Student: The target is orotate phosphoribosyltransferase from Methanomicrobiales, possibly just one domain: MRKQGEPPVKDPHSFAQFTCDLCSTPHKVSDLRQCALCGRWACEACWKDEYYTCKSCAGIIKIQMIKGKN

The starting nanobody is: QVQLQESGGGLVQAGGSLRVSCAASGRTSDIDVMAWFRQAPGKEREFLAAMNRRGRAVYGDSVRGRFTISRDYAKNSVDLQLDGLRPEDTAVYYCAAFYFTDVYPTLEFDYYWGQGTQVTVSS

Predicted starting complex, target first:
């Protein structure tokens, strides 16, 4: 998890771009959002506006208990 | 390796309030997200609220403005305040704990459920 307010990782191979933590592709910093739950920086393709989370954390929100661990 | 115990459920009149609590014991220092869900008879389990270890909260749309998740650090518990209750809020309320397994590029998680606490809202 990333700390809230921690900046996204700069992409070393492109000019002024930063890495999406989910898909690893470079993006402008203005195209990345920080997930409310895990703190990862996500591009538009990896983001869920409904809950202000990355798409992985949105899976938690939509999980159903049919096969949960105990 | 975590045990979750819900409490605070019961019978309440429409328009009333309840506070449900989820106490965690065992490997609690590694919990990344604590969450509340509910399940009414014949329906799928519905997400209500979640909170990460730094206190950030997200809410389901159907309960935004009526339910409030909060953390009691002294009790190591996560509570859900249920206000403005209606008969359709009648359900078993479940606590869940989520552990992130930081495997790039996918975020995976282990999760554990409590036993549930019944909330019944009469008209």
């Amino acid at each position: 998890m990333r700390k809230q307010g921690e900046p996204p990782v700069k992409d070393p191979h492109s000019f002024a771009q930063f890495t999406c933590d989910l898909c690893s592709t470079p993006h402008k910093v203005s195209d990345l959002r920080q997930c409310a739950l895990c703190g990862r920086w996500a591009c538009e393709a990896c983001w869920k506006d409904e809950y202000y989370t990355c798409k992985s954390c949105a899976g938690i929100i939509k999980i159903q208990m049919i096969k949960g661990k105990n | 390796q975590v045990q979750l115990q819900e409490s605070g459920g019961g019978l309440v009149q429409a328009g009333g309030s309840l506070r449900v609590s989820c106490a965690a014991s065992g490997r609690t220092s590694d919990i990344d997200v604590m969450a509340w869900f509910r399940q009414a008879p014949g329906k799928e389990r519905e997400f209500l609220a979640a909170m990460n270890r730094r206190g950030r909260a997200v809410y389901g749309d159907s309960v935004r403005g009526r339910f409030t998740i909060s953390r009691d650090y002294a009790k190591n518990s996560v509570d859900l305040q249920l206000d403005g209750l209606r008969p359709e809020d009648t359900a078993v309320y479940y606590c869940a704990a989520f552990y992130f397994t930081d495997v790039y590029p996918t975020l995976e998680f282990d999760y554990y459920w409590g036993q549930g606490t019944q909330v019944t809202v009469s008209s």

Where does it sit?

Tutor: On a largely hydrophobic patch around target Leu37, Cys38, Ile60, Ile61, Ile63 and Met65, beside the N-terminus. Numbering is sequential along each chain, not by antibody convention. All structures and outcomes here are computed, not measured.

Student: Binder Arg56 touches target Gln4, Tyr59 grazes Tyr51, Asp102 hydrogen-bonds to Met1's backbone, and Leu107 meets Cys38 and Arg40. If I introduce glutamine, lysine, glutamine and threonine in their respective places, does binding go down?

Tutor: Yes, predicted binding drops. No reliable pose emerges, so the cause is unclear.

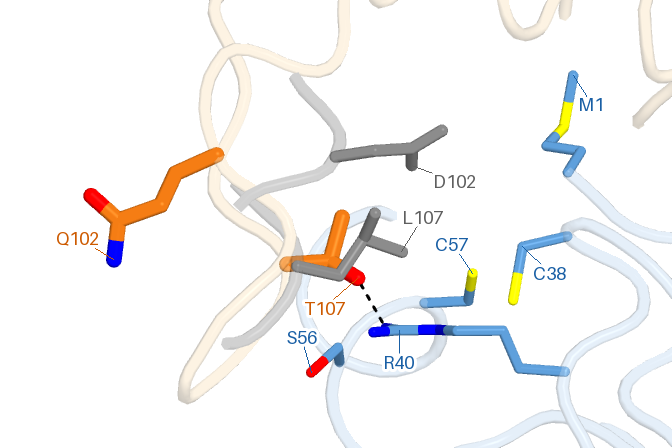
Threonine in place of Leu107 and glutamine in place of Asp102 (old gray, new orange), with target Met1, Cys38 and Arg40 (blue). Throughout, dashed lines are the polar contacts of just the one model drawn; some don't hold up in repeat predictions, and the text doesn't count them.

Student: Next is tyrosine in place of Phe109, which contacts target Ile60 and Ile63, with asparagine and leucine in place of Asp32 and Asp110, which lack steady contacts. Would ordering this give me a better binder?

Tutor: No, a worse one is predicted, with no dependable pose. Perhaps the added hydroxyl suits those isoleucines poorly.

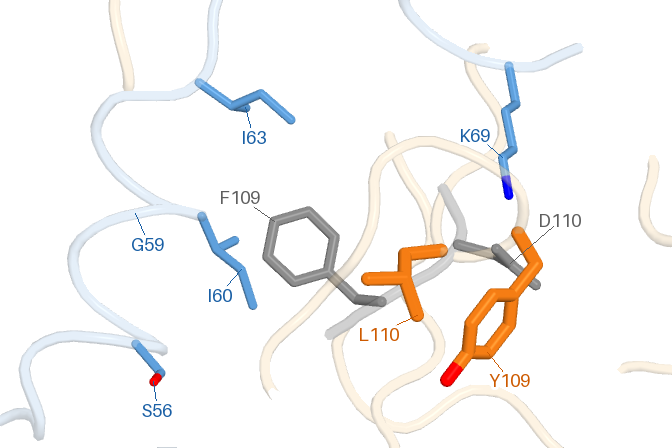
Tyrosine in place of Phe109 and leucine in place of Asp110, overlaid on the earlier pose with target Ile60, Ile63 and Lys69.

Student: Binder Arg54 touches target Lys3, while Tyr59 and Thr106 graze Tyr51 and Arg40. Is complex formation favoured or disfavoured by tyrosine, histidine and proline in their respective places?

Tutor: Favoured in the model, making this the running best. Tyr54 lies against target Arg2 and Lys3, Pro106 brushes Leu22, Arg40 and Ser56, and His59 has no steady partner. Removing a positive charge beside two basic residues may help, though no substitution is isolated.

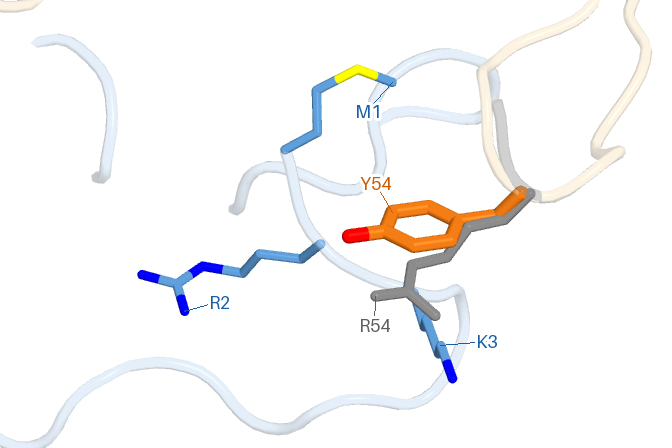
Tyrosine in place of Arg54, with target Met1, Arg2 and Lys3.

Student: Binder Arg56 now touches target Gln4 and hydrogen-bonds to Ala36's backbone. Would threonine in its place make the binder better?

Tutor: Probably, yes, by prediction, and it carries forward. Thr56 keeps the Gln4 contact without that hydrogen bond, and binder Leu107 gains target Lys55. A short, neutral side chain may suit the basic N-terminus.

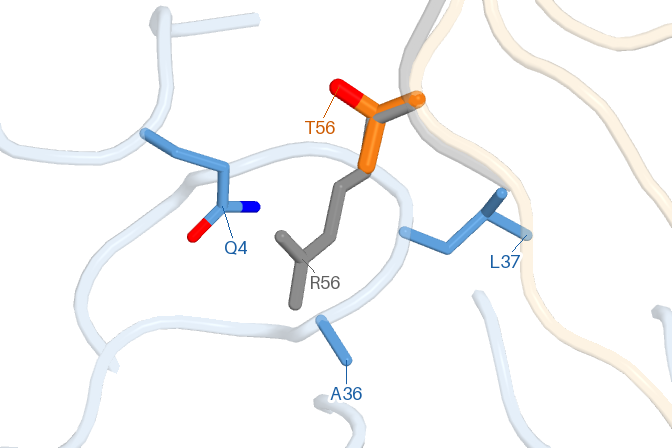
Threonine in place of Arg56, with target Gln4 and Ala36.

Student: Binder Asn52 touches target Met1 and Leu37, hydrogen-bonding to the latter's backbone; Tyr104 meets Cys23, and Tyr111 meets Ile63. With leucine, aspartate and threonine in their places, is binding stronger or weaker?

Tutor: Far weaker, as modelled. The nanobody docks differently, with Leu52 against target Ile60 and the other two disengaged. Leucine's side chain cannot hydrogen-bond, which may contribute.

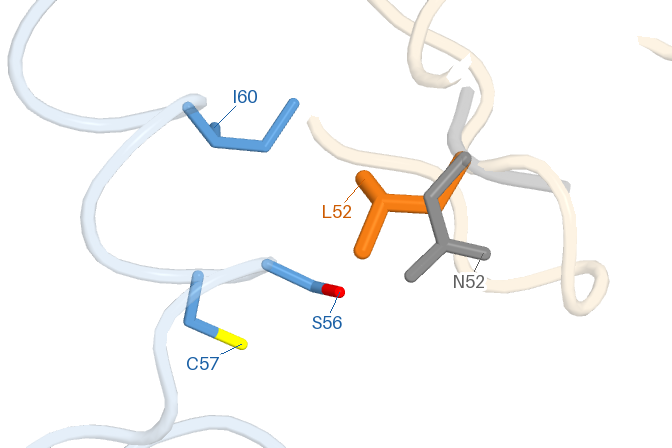
Leucine in place of Asn52, in the new pose with target Ser56, Cys57 and Ile60.

Student: Binder Phe98 covers target Ile60 and Ile63; Phe100 covers Met1, Cys38 and Ile60; Leu107 meets Lys55 and Ser56; Tyr112 grazes Lys69 and Asn70. Do aspartate, glutamate, valine and tryptophan in their places strengthen the hold?

Tutor: No, predicted binding gets much weaker. In a different pose, Glu100 forms a salt bridge with target Lys55 while the others lose contact. Charged groups probably cannot replace rings on this hydrophobic surface.

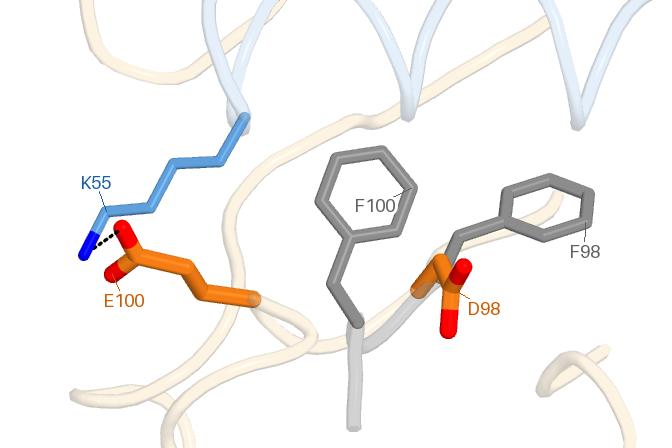
Glutamate in place of Phe100 and aspartate in place of Phe98, with target Lys55.

Student: Binder Phe100 has those same partners, Tyr104 touches target Cys23, and Pro106 rests on Leu22, its backbone hydrogen-bonding to Arg40 and Ser56. If I put tryptophan, phenylalanine and asparagine in their places, does binding go down?

Tutor: Yes, it is predicted to drop. Trp100 keeps target Met1 and Ile60 but loses Cys38, Phe104 only brushes Ser24, and Asn106 disengages. The larger ring may fit less well, or the loop may miss proline's rigidity.

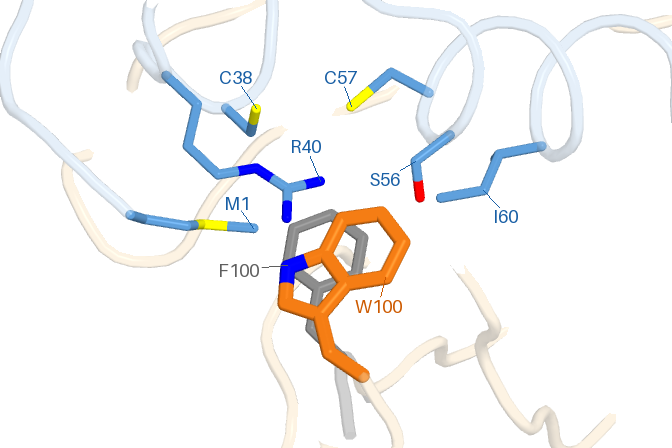
Tryptophan in place of Phe100, with target Met1, Cys38 and Ile60.

Student: Binder Asp30 has no steady contact, Pro106 holds target Leu22, Arg40 and Ser56, and Phe109 covers Gly59, Ile60 and Ile63. Would ordering serine, aspartate and tyrosine in their places give me a better binder?

Tutor: No, a far worse one is expected. The pose shifts, Ser30 and Asp106 lack partners, and Tyr109 meets target Ile60 and Ile66. Both Tyr109 mutants lose, hinting at an unwelcome hydroxyl, though neither isolates it.

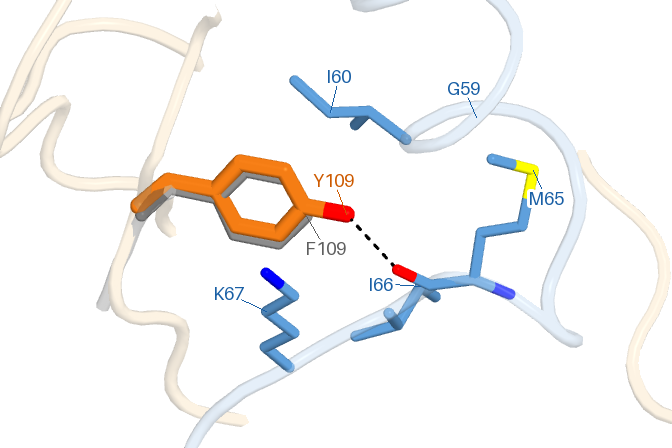
Tyrosine in place of Phe109, with target Gly59, Ile60 and Ile66.

Student: Binder Asp110 makes no steady contact. Is complex formation favoured or disfavoured by threonine in its place?

Tutor: Strongly disfavoured in the prediction. The pose shifts, and binder Val33 loses target Leu37 and Ile60. Thr110 has no partner either, so local contacts don't explain this.

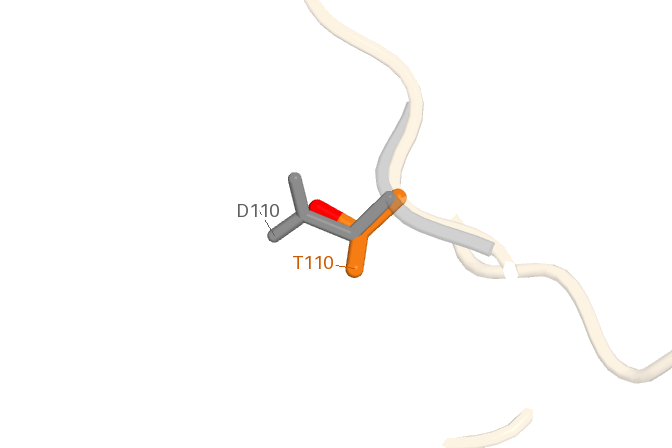
Threonine in place of Asp110, with no target residue close enough to draw.

Student: Binder Val33 touches target Leu37 and Ile60; Asn52 holds Met1 and Leu37; Phe98 covers Ile60 and Ile63; Tyr104 meets Cys23. Would isoleucine, glycine, serine and proline in their places make the binder better?

Tutor: Probably not; the model looks far worse and finds no convincing pose. Removing the Phe98 ring and Asn52 amide plausibly costs both packing and hydrogen bonding.

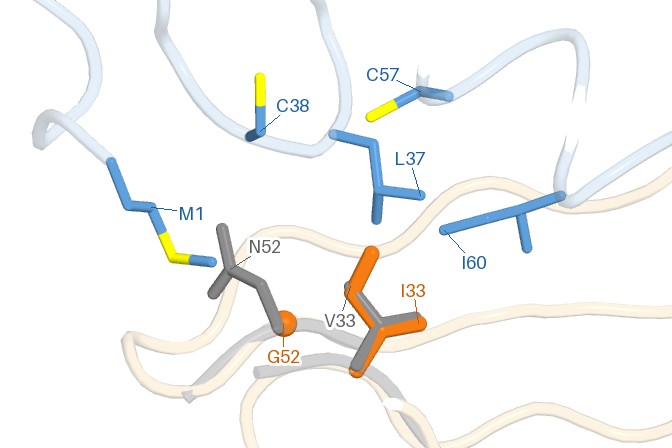
Isoleucine in place of Val33 and glycine in place of Asn52, overlaid on the earlier pose with target Met1, Leu37 and Ile60.

Student: Binder Val33 touches target Leu37 and Ile60; Ala50 meets Leu37; Tyr54 lines Met1, Arg2 and Lys3; Tyr112 grazes Lys69 and Asn70. With arginine, serine, arginine and tryptophan in their places, stronger or weaker?

Tutor: Much weaker by prediction, with no trustworthy pose. Arg33 may bury a charge among hydrophobic residues, and Arg54 may repel the basic N-terminus.

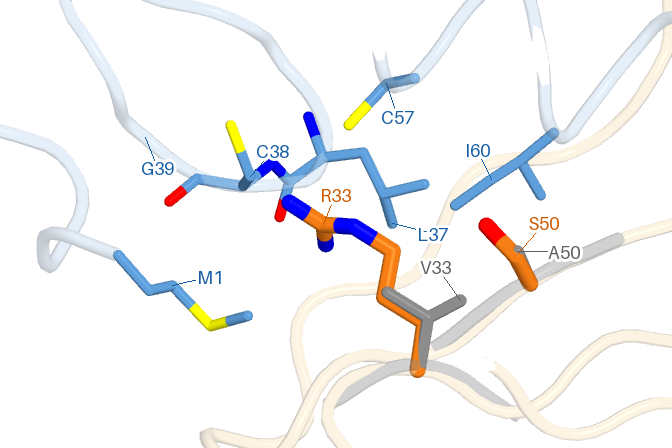
Arginine in place of Val33 and serine in place of Ala50, overlaid on the earlier pose with target Leu37 and Ile60.

Student: Binder Val58 touches target Ala36 and Leu37; Phe98 covers Ile60 and Ile63; Leu107 meets Lys55 and Ser56; Tyr111 meets Ile63. Do leucine, tyrosine, methionine and aspartate in their places strengthen the hold?

Tutor: No, modelled binding gets far weaker. In a shifted pose, Leu58 touches target Leu37, Tyr98 meets Ile60 and Gln64, Met107 reaches Cys38, and Asp111 hydrogen-bonds to Gln64. Lost packing around target Ile63 is a likely cost.

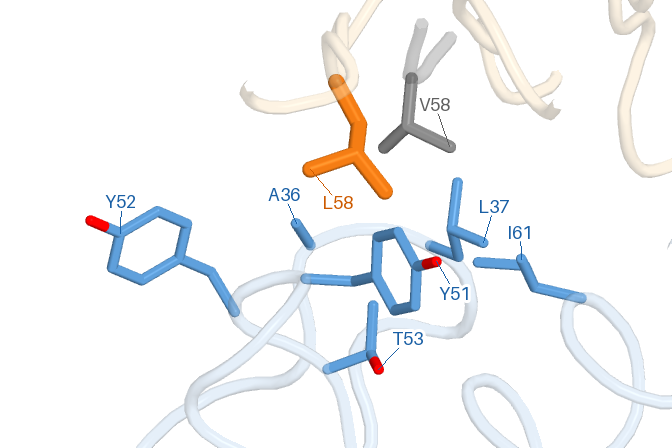
Leucine in place of Val58, with target Ala36, Leu37 and Tyr51.

Student: Binder Phe109 covers target Gly59, Ile60 and Ile63. If I introduce just leucine in its place, does binding go down?

Tutor: Yes, computed binding drops sharply. Leu109 keeps only Ile60, and binder Trp113 loses target Met65. Hydrophobicity alone seems insufficient: a flat ring probably fills the space over the helix's glycine better.

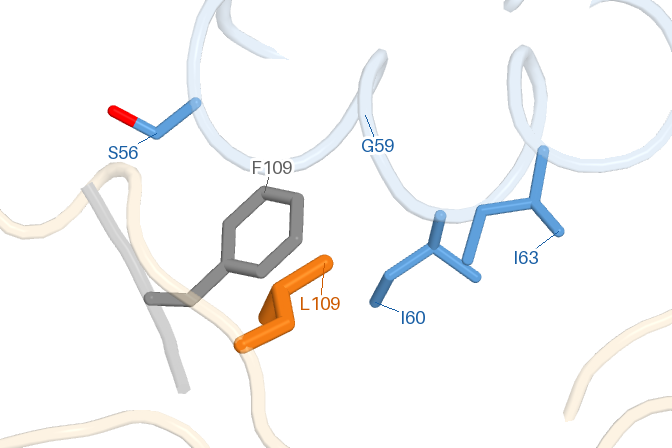
Leucine in place of Phe109, with target Gly59, Ile60 and Ile63.

Student: Binder His59, Tyr99, Pro105 and Asp110 all lack steady contacts. Would ordering isoleucine, phenylalanine, asparagine and threonine in their places give me a better binder?

Tutor: Yes, a better one is predicted, and it becomes the running best. Of the four, only Ile59 even brushes the target, at Tyr51, but binder Val58 and Asp61 now engage that tyrosine, Asp61 with a backbone hydrogen bond. The benefit may be indirect. Thr110, harmful alone, is accommodated here for unclear reasons.

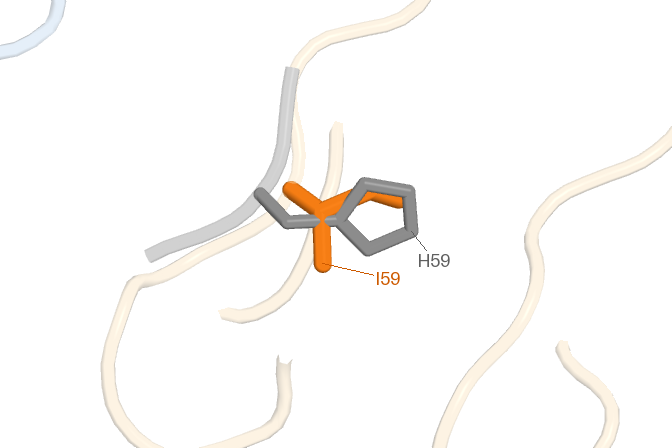
Isoleucine in place of His59, with no target residue close enough to draw.

Student: Binder Val33 touches target Leu37; Phe98 covers Ile60 and Ile63; Phe100 now contacts Met1, Cys38, Arg40, Cys57 and Ile60. Is complex formation favoured or disfavoured by isoleucine, tryptophan and alanine in their places?

Tutor: Heavily disfavoured, as modelled. The pose shifts, Ile33 and Ala100 reach only target Met1, and Trp98 keeps only Ile60. Alanine probably leaves the ring's pocket unfilled.

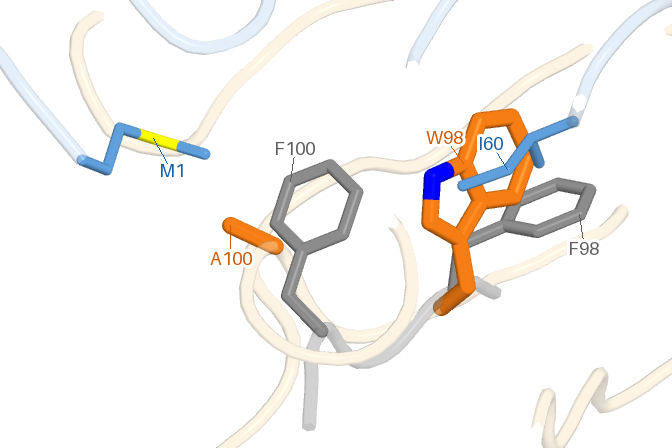
Alanine in place of Phe100 and tryptophan in place of Phe98, with target Met1 and Ile60.

Student: Binder Ile59 grazes target Tyr51, Phe100 fills that pocket, and Tyr112 touches Asn70. Would aspartate, threonine and phenylalanine in their places make the binder better?

Tutor: Probably not; the prediction looks far worse. Asp59 and Thr100 lack steady contacts, Phe112 merely brushes target Lys69 and Asn70, and binder Asp61 loses target Tyr51. The missing Phe100 ring is again a suspect.

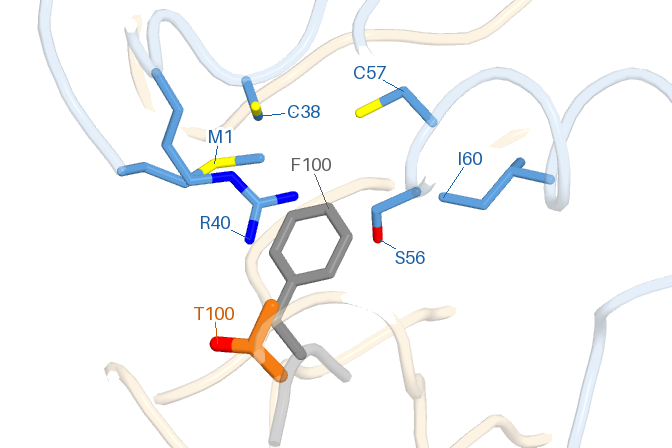
Threonine in place of Phe100, with target Met1, Cys38, Arg40 and Ile60.

Student: Which design is best overall?

Tutor: The one carrying Tyr54, Thr56, Ile59, Phe99, Asn105, Pro106 and Thr110. It is predicted to be far better than the start, with moderate confidence in its interface: QVQLQESGGGLVQAGGSLRVSCAASGRTSDIDVMAWFRQAPGKEREFLAAMNRYGTAVIGDSVRGRFTISRDYAKNSVDLQLDGLRPEDTAVYYCAAFFFTDVYNPLEFTYYWGQGTQVTVSS

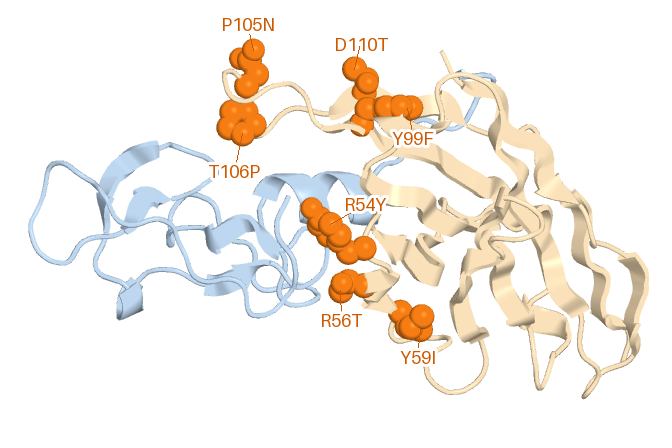
The final complex, target pale blue and binder pale orange, with substituted side chains as orange spheres.

Student: What does this target want from a binder?

Tutor: The predictions favour phenylalanines at binder positions 98, 100 and 109, surrounding target Ile60 and reaching Cys38 and Ile63. Every mutant changing one fares worse, even with another aromatic, though only Phe109 is tested alone. Around that core, they favour binder Val33 and a hydrogen-bonding Asn52 at target Leu37, neutral Tyr54 and Thr56 along the basic N-terminus, Pro106 against target Leu22, and Val58 and Asp61 against target Tyr51. They disfavour charges on the hydrophobic patch and arginines facing the N-terminus. They also caution against treating non-contacting positions, such as binder 110, as free to change.